# Editing an antibody against an Elizabethkingia helix-turn-helix protein

The target, an HTH araC/xylS-type domain-containing protein from Elizabethkingia (possibly one domain of it): MSKTSGLNKYKLKKGFKQLYGMSMTSYLQNLRMSKAKELLQDTDKTISEIAYELGFSHSQHFHRAFKMTFDTVPSVFKKNDR

The starting antibody Fv: VH: QVQLQQSGPELVRPGASVKMSCKASGYTFTDYSMHWVKQRPGQALEWIGMIFPEDGYTTLNQKFRGKATLNVDKSSNTAYMQLSSLTSEDSAVYYCARLFPIKSYWGQGTTLTVSS VL: DIQMTQSPASLSASVGETVTITCRASENINNYLTWYQQKQGKSPQLLVYNANSLAEGVPSRFSGSGSGTQFSLKINSLQPEDFGGYFCQHLFSYPRTFGGGTKLEVK

Modelled complex:
């Protein structure tokens, strides 16, 4: 039985890493976290609004991703805490 | 001023455990991760792991799993590291550090000597 | 895990010379590379963050460059206080691994 869909995902991920030097997952997460930092610094949006806008189903998952990326809580980047 | 004040030097026997501390002041302790770093004499820095005081979340270097245990006491703004099953390879200076965003702050180091 | 390969491991130079230390990451770390200086018996001190930004109080003779996987720290016109240890560290992901270090010694 062919595993064509599994092989296609494998080849896509391998090709992406060869081209960009990092996994697709790492690349996308870094982009989301960079955007999160911009939104925190440049807007009055709440942490929950930012998390939702960036596609997180729960703000708790956003908090963990942010902390793992920046080693600090999102509120440190808030506009009124610049 | 941000300060990280570490506990004093330790002299212990092989097979024992040791717990060292890092007291933070000058910033909101729960807003930043606390990192631990090992350095044997004349050698490179090794990242041991980190703990986030807000929720106690911990990530360790695989090399130190089963060796190091990280904890915090939020009421005293103090981070702790326990090292178990000590051997001579554990003799080193151990630093605590706040590494990100645009500044790093390092403790003065705790010297551990494991002597048979 | 992302490995940091730092070179050279040791370097002898004279006051007034210009030296360059390099770090290579095993994976793309964007610009999340940090340089530290460590004097004998002292804690590390931040020199450069985000690959090319000088920390507060660091003399302009220090400069960082690079992105992706290749990074350099350059020290123009070495001063006596510049001799010691130098380390890179990435802050892209966990573990936050260090390079092997460079000992800069007076010739």
């Amino acid at each position: 039985m062919s595993k064509t869909s599994g092989l296609n995902k494998y080849k896509l991920k391998k090709g992406f890493k060869q081209l960009y030097g990092m996994s697709m997952t790492s690349y996308l997460q870094n982009l989301r976290m960079s955007k999160a930092k911009e939104l925190l610094q440049d807007t009055d949006k709440t942490i929950s609004e930012i998390a939702y806008e960036l596609g997180f189903s729960h703000s708790q998952h956003f908090h963990r991703a942010f902390k793992m990326t920046f080693d600090t809580v999102p509120s440190v980047f808030k506009k009124n805490d610049r | 001023q941000v300060q990280l004040q570490q506990s004093g030097p330790e002299l212990v026997r092989p097979g024992a455990s040791v717990k060292m501390s890092c007291k933070a002041s000058g910033y909101t302790f729960t807003d930043y991760s606390m990192h631990w770093v090992k350095q044997r004499p004349g050698q490179a820095l090794e990242w041991i792991g980190m703990i986030f005081p807000e929720d106690g979340y911990t990530t360790l270097n695989q090399k130190f799993r089963g060796k190091a245990t990280l904890n915090v006491d939020k009421s005293s703004n103090t981070a702790y590291m326990q090292l178990s099953s000590l051997t001579s390879e554990d003799s080193a200076v151990y630093y605590c550090a706040r590494l990100f965003p645009i500044k790093s702050y390092w403790g003065q180091g705790t010297t551990l000597t494991v002597s048979s | 895990d992302i490995q940091m390969t730092q070179s050279p491991a040791s370097l002898s130079a004279s006051v007034g010379e210009t030296v360059t230390i390099t770090c290579r990451a095993s994976e793309n770390i964007n610009n999340y590379l940090t340089w530290y200086q460590q004097k004998q018996g002292k804690s590390p001190q931040l020199l450069v963050y985000n690959a090319n930004s000088l920390a507060e109080g660091v003399p302009s003779r220090f400069s960082g460059s690079g992105s992706g996987t290749q990074f350099s720290l350059k020290i123009n016109s070495l001063q006596p206080e510049d001799f010691g240890g130098y380390f890179c560290q990435h802050l892209f992901s966990y573990p936050r691994t260090f390079g092997g270090g460079t000992k800069l010694e007076v010739k």

The site is largely helical, with loops at target G21–S23 and D71–V73. The heavy chain (HC) covers target K67–V76, while the light chain (LC) reaches target Y20–N30, M68, T69 and D71. Antibody residues carry HC or LC and are numbered sequentially along each chain; all others are the target's.

Every structure and outcome here is computed, with nothing measured in a lab. Each variant is compared with the reference, the best design so far.

## 1. What do HC D31→E, HC F100→V and LC Y94→W do?

HC D31 lies against V73 and V76, and HC F100 against F70. LC Y94 touches M68 and hydrogen-bonds to D71.

Prediction: The variant is severely damaging. No reliable pose emerges, so contacts cannot identify the cause.

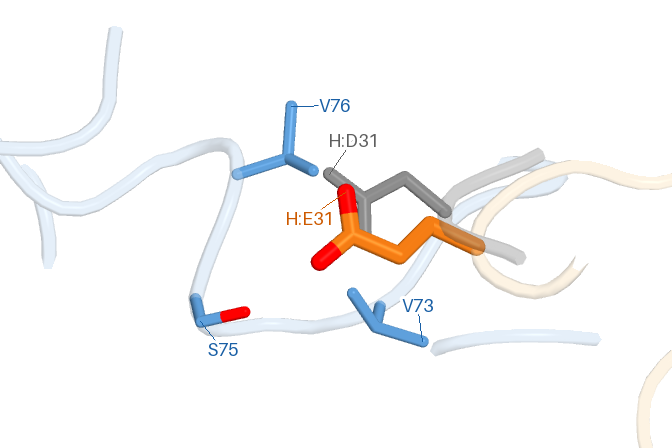
HC D31→E near V73, S75 and V76, with the old side chain gray, the new one orange and target residues blue. These views use one predicted model apiece and draw its polar contacts as dashes; a bond that most other predictions lack is treated as absent in the text.

## 2. How about HC F100→S, LC Y32→K and LC Y94→D?

All replace aromatics, including LC Y32, which hydrogen-bonds to target N30.

Prediction: Severely damaging, again without a dependable pose. Lost ring packing and a new carboxylate near D71 are plausible causes.

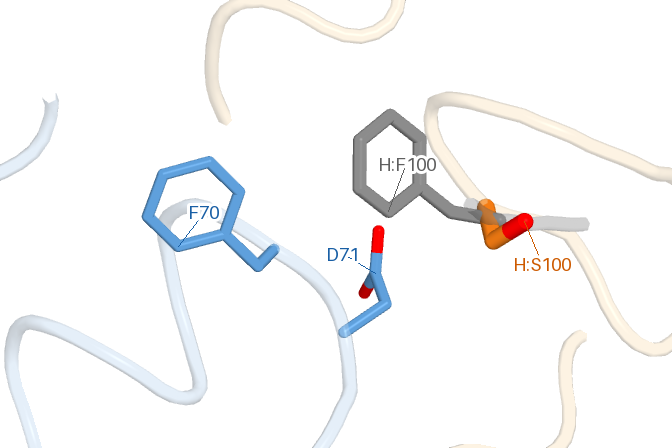
HC F100→S beside F70 and D71.

## 3. What follows from HC S33→L, Y57→N and F100→Y?

HC S33 hydrogen-bonds to D71, HC Y57 rests on M68, and HC F100 on F70.

Prediction: The combination is damaging. HC L33 reaches K67 but keeps only its backbone bond to D71, while HC Y100 touches F70 and D71. HC N57 leaves M68, and that lost cover may contribute.

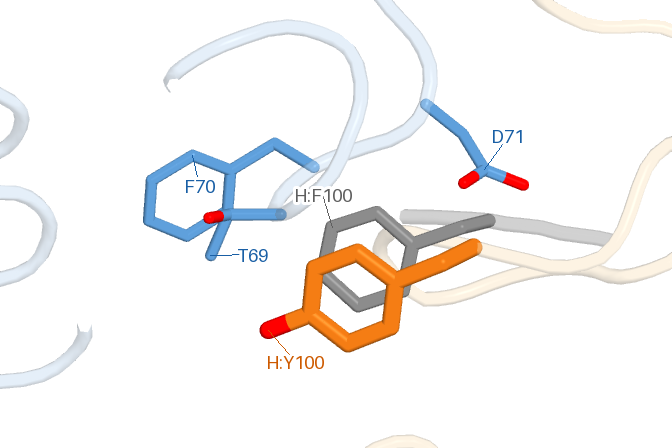
HC F100→Y with T69, F70 and D71.

## 4. What happens with HC Y32→F and LC Y32→W?

The HC tyrosine sits against T72 and V76; the LC tyrosine bonds to target N30.

Prediction: The pair is advantageous and becomes the reference. HC F32 keeps the same neighbors, while LC W32 trades the hydrogen bond for packing against T69 and F70. A broad indole plausibly suits that patch, though neither edit is isolated.

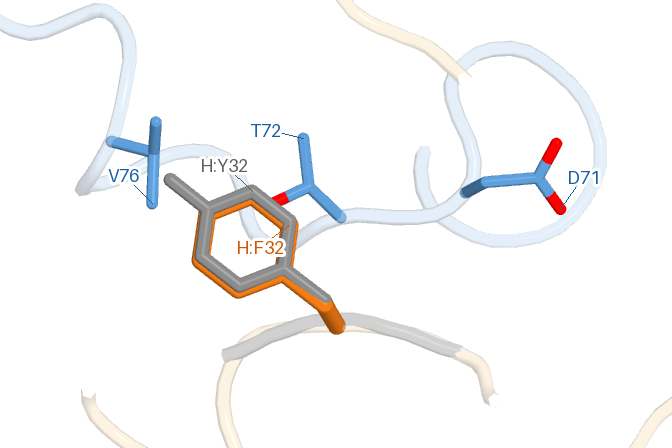
HC Y32→F near D71, T72 and V76.

## 5. Where do HC F32→Y and LC Y94→P lead?

HC F32 contacts T72 and V76, and LC Y94 bridges M68 and D71.

Prediction: This variant is severely damaging. The restored tyrosine keeps its contacts. LC P94 still touches M68 but cannot bond to D71, and LC F92 leaves S26. Proline, which also constrains the loop, is the likelier cause.

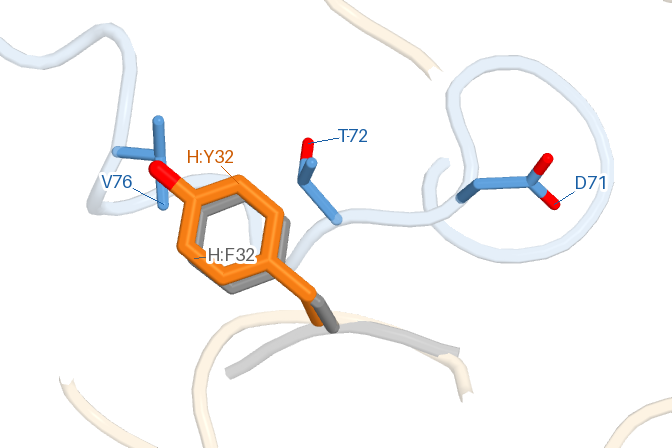
HC F32→Y near D71, T72 and V76.

## 6. What comes of HC D31→Y and P101→I?

HC D31 makes backbone bonds to T72 and V73 and lies against V73 and V76. HC P101 grazes F70.

Prediction: Advantageous, and both edits carry forward. HC Y31 has the same partners and HC I101 has no stable ones, so contacts leave the gain unexplained. A ring may suit the valines better than a charge.

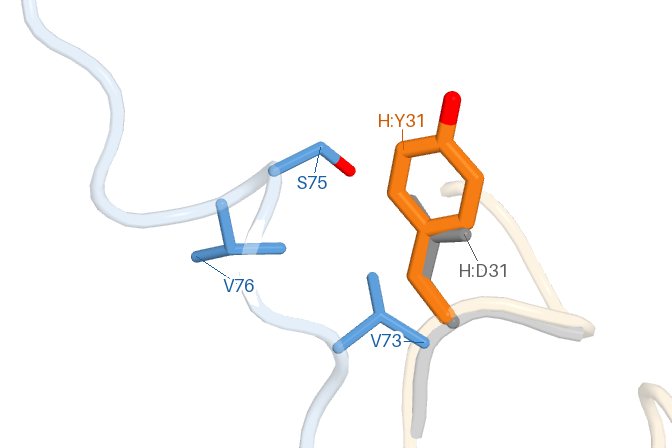
HC D31→Y beside V73, S75 and V76.

## 7. What about HC L99→R and LC N30→G?

HC L99 only brushes D71, while LC N30 hydrogen-bonds to target N30.

Prediction: The pair is tolerated, leaving the reference unchanged. HC R99 forms no salt bridge. LC G30 drops the hydrogen bond, but LC F92 gains a backbone bond to target N30 and contact with Y27, perhaps compensating.

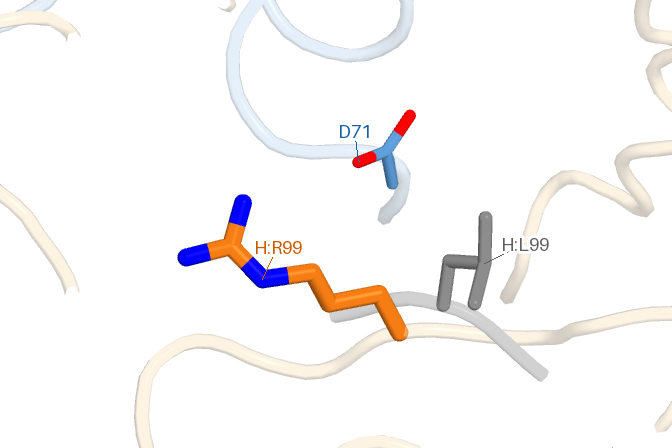
HC L99→R near D71.

## 8. How do HC S33→L and F100→L fare?

HC S33 bonds to D71, and HC F100 now rests on T72 and F77.

Prediction: Together they are damaging. HC L33 again exchanges hydrogen bonding for K67 contact. HC L100 misses F77, and HC Y31 and HC F32 leave V76, so thinner hydrophobic packing may be responsible.

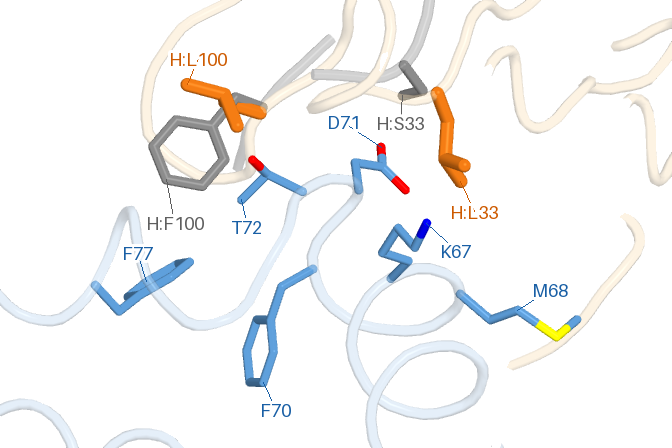
HC S33→L and F100→L among K67, M68, F70, D71, T72 and F77.

## 9. What results from HC Y31→D, F52→Y and D55→E?

HC Y31 covers V73 and V76. HC F52 spans K67 and D71–V73, and HC D55 pairs with R64 and K67.

Prediction: The damage is severe. HC D31 loses V76, HC E55 loses R64, and HC Y52 leaves D71–V73 to bond with the K67 and M68 backbone. HC Y57 also releases M68, so the cost may be shared.

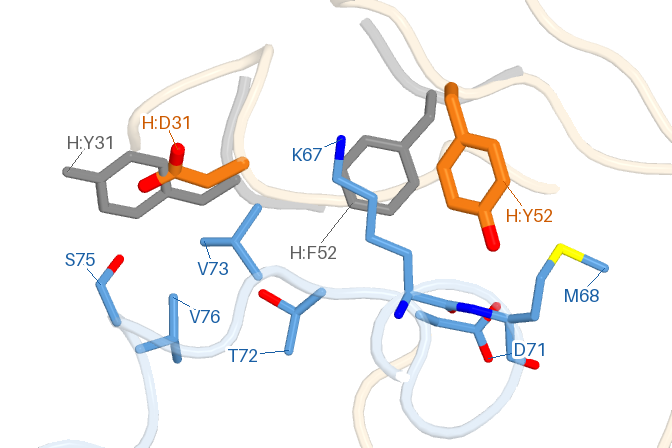
HC Y31→D and F52→Y with K67, M68, D71–V73, S75 and V76.

## 10. What if HC S33→L joins LC S93→E?

HC S33 bonds to D71; LC S93 has no lasting target contact.

Prediction: The variant is tolerated but not adopted. HC L33 sits against K67 and D71, and LC E93 hydrogen-bonds to S26. Either that bond offsets a cost, or the leucine costs little.

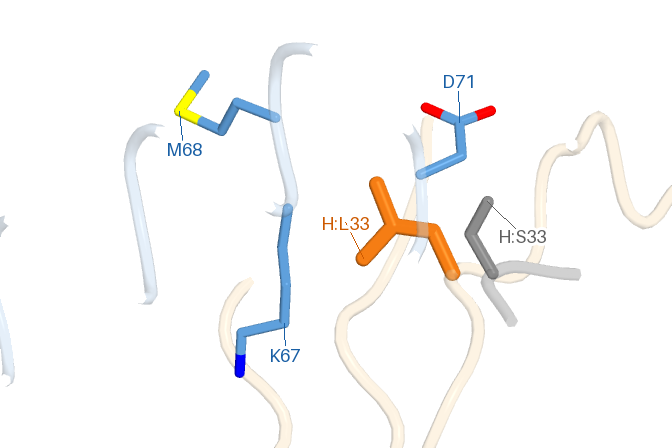
HC S33→L beside K67, M68 and D71.

## 11. What do HC T30→N, Y31→I and L99→K change?

HC T30 skims V73, HC Y31 lies along T72, V73 and V76, and HC L99 grazes D71.

Prediction: All together are tolerated, and the reference stands. HC N30 and HC K99 contribute little contact. HC I31 loses V76 and the V73 backbone bond, but HC F100 picks up V76 and HC I101 reaches F70, possibly balancing this.

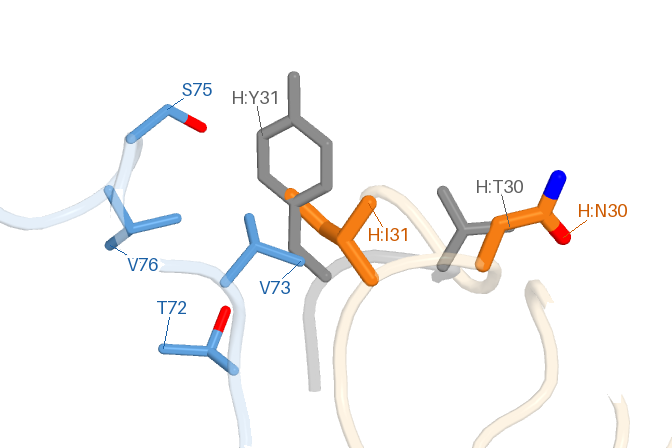
HC Y31→I and T30→N near T72, V73, S75 and V76.

## 12. How do HC S33→L, F52→D and L99→R combine?

HC S33 bonds to D71, HC F52 lies across K67 and D71–V73, and HC L99 brushes D71.

Prediction: The combination is advantageous and becomes the reference. HC D52 forms salt bridges with R64 and K67, displacing HC D55 from the latter. HC L33 packs against K67 and D71, while HC R99 stays peripheral. Neither accompanied a gain earlier, which points to the aspartate's charge pairing, possibly with their help.

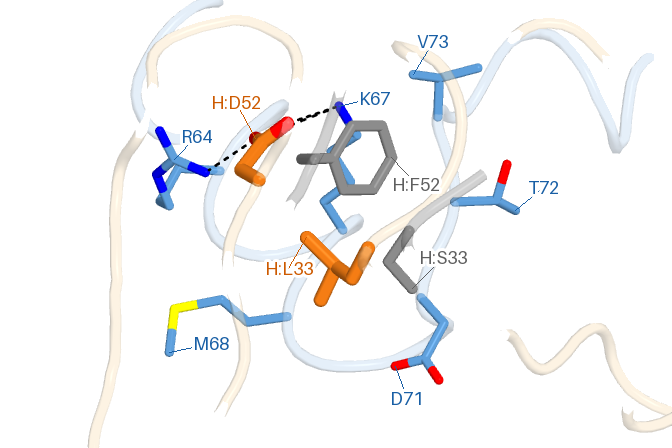
HC F52→D and S33→L with R64, K67, M68 and D71–V73.

## 13. What is the effect of HC D52→N and R99→A?

HC D52 pairs with R64 and K67; HC R99 hardly meets D71.

Prediction: These edits are damaging. Neutral HC N52 hydrogen-bonds to K67 but loses the salt bridges, supporting a role for charge. HC F100 also leaves T72, V76 and F77, so HC A99 may disturb its loop.

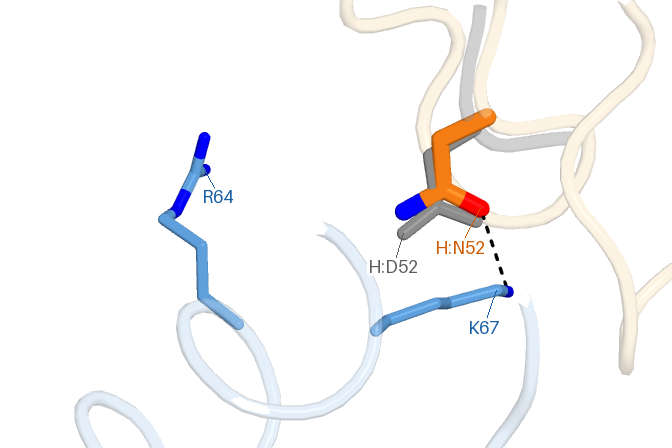
HC D52→N beside R64 and K67.

## 14. How does HC F100→L behave with LC S93→E?

HC F100 covers T72, V76 and F77, while LC S93 skims S26.

Prediction: The pair is tolerated, with no change of reference. HC L100 makes only glancing contact, and LC E93 bonds to S26. The bond may compensate, or the ring may be dispensable here.

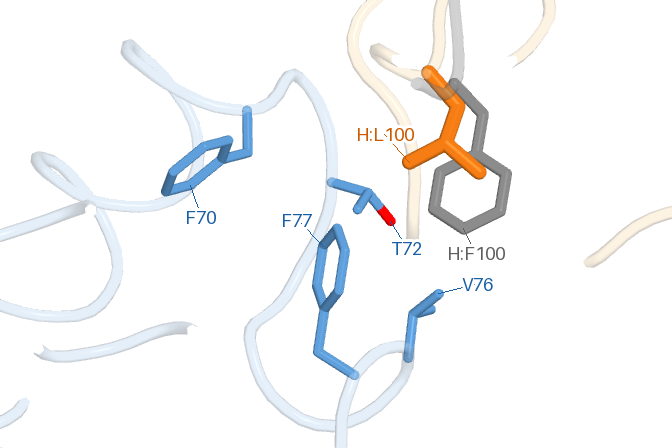
HC F100→L among F70, T72, V76 and F77.

## 15. What happens with HC Y57→N, HC R99→W and LC S93→R?

HC Y57 rests on R64 and M68. HC R99 and LC S93 lightly touch D71 and S26, respectively.

Prediction: The variant is damaging. HC W99 stays peripheral and LC R93 leans on S26. HC N57 loses target contact, and HC D52 and HC D55 both release R64, suggesting that the tyrosine helps position that arginine.

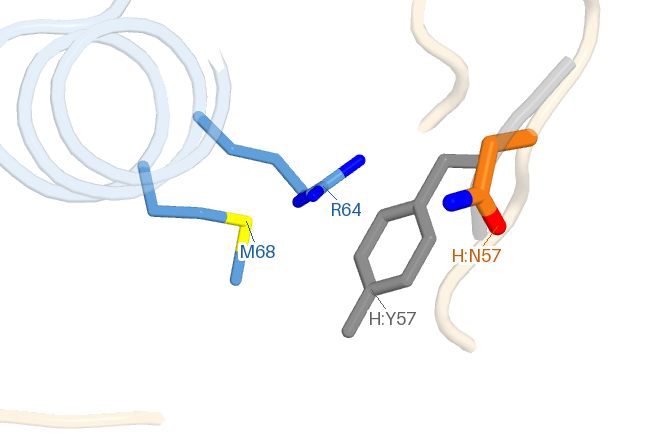
HC Y57→N near R64 and M68.

## The resulting design

Variant 12 is the best overall, predicted to be far better than the start, with a confidently modelled interface. It carries HC D31→Y, Y32→F, S33→L, F52→D, L99→R and P101→I, plus LC Y32→W.

Its sequence: VH: QVQLQQSGPELVRPGASVKMSCKASGYTFTYFLMHWVKQRPGQALEWIGMIDPEDGYTTLNQKFRGKATLNVDKSSNTAYMQLSSLTSEDSAVYYCARRFIIKSYWGQGTTLTVSS VL: DIQMTQSPASLSASVGETVTITCRASENINNWLTWYQQKQGKSPQLLVYNANSLAEGVPSRFSGSGSGTQFSLKINSLQPEDFGGYFCQHLFSYPRTFGGGTKLEVK

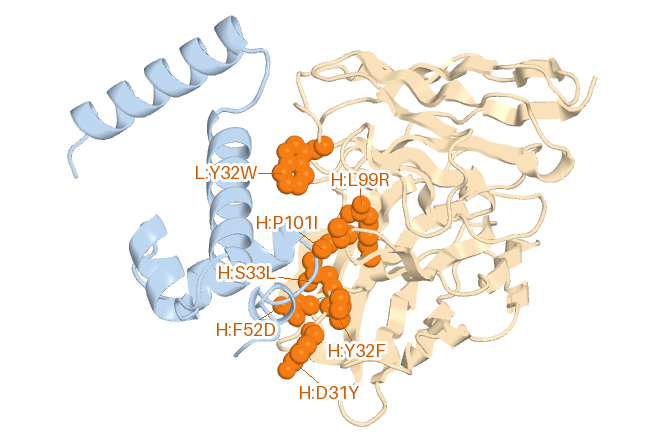
The final complex, with the target pale blue, the antibody pale orange and side chains that differ from the start as orange spheres.

## What this target wants

The predictions favor acids at HC 52 and HC 55 facing R64 and K67, with tyrosine at HC 57 covering R64 and M68. Target D71 is held by HC H35, LC R96 and the HC 33 backbone; the last two positions and their neighbors sit at the heart of the interface, though HC H35 and LC R96 are never varied.

Hydrophobic side chains suit the surrounding surface: HC Y31 and HC F32 along T72 and V73, HC F100 and HC I101 at F77, and LC W32 on T69 and F70. On the far side, the unedited LC N28 and LC F92 hold the G21–Y27 region.

The predictions discourage replacing LC Y94, which accompanies a severe loss every time, as well as asparagine at HC 52 or HC 57. Because edits always come in groups, these preferences remain inferences about individual positions.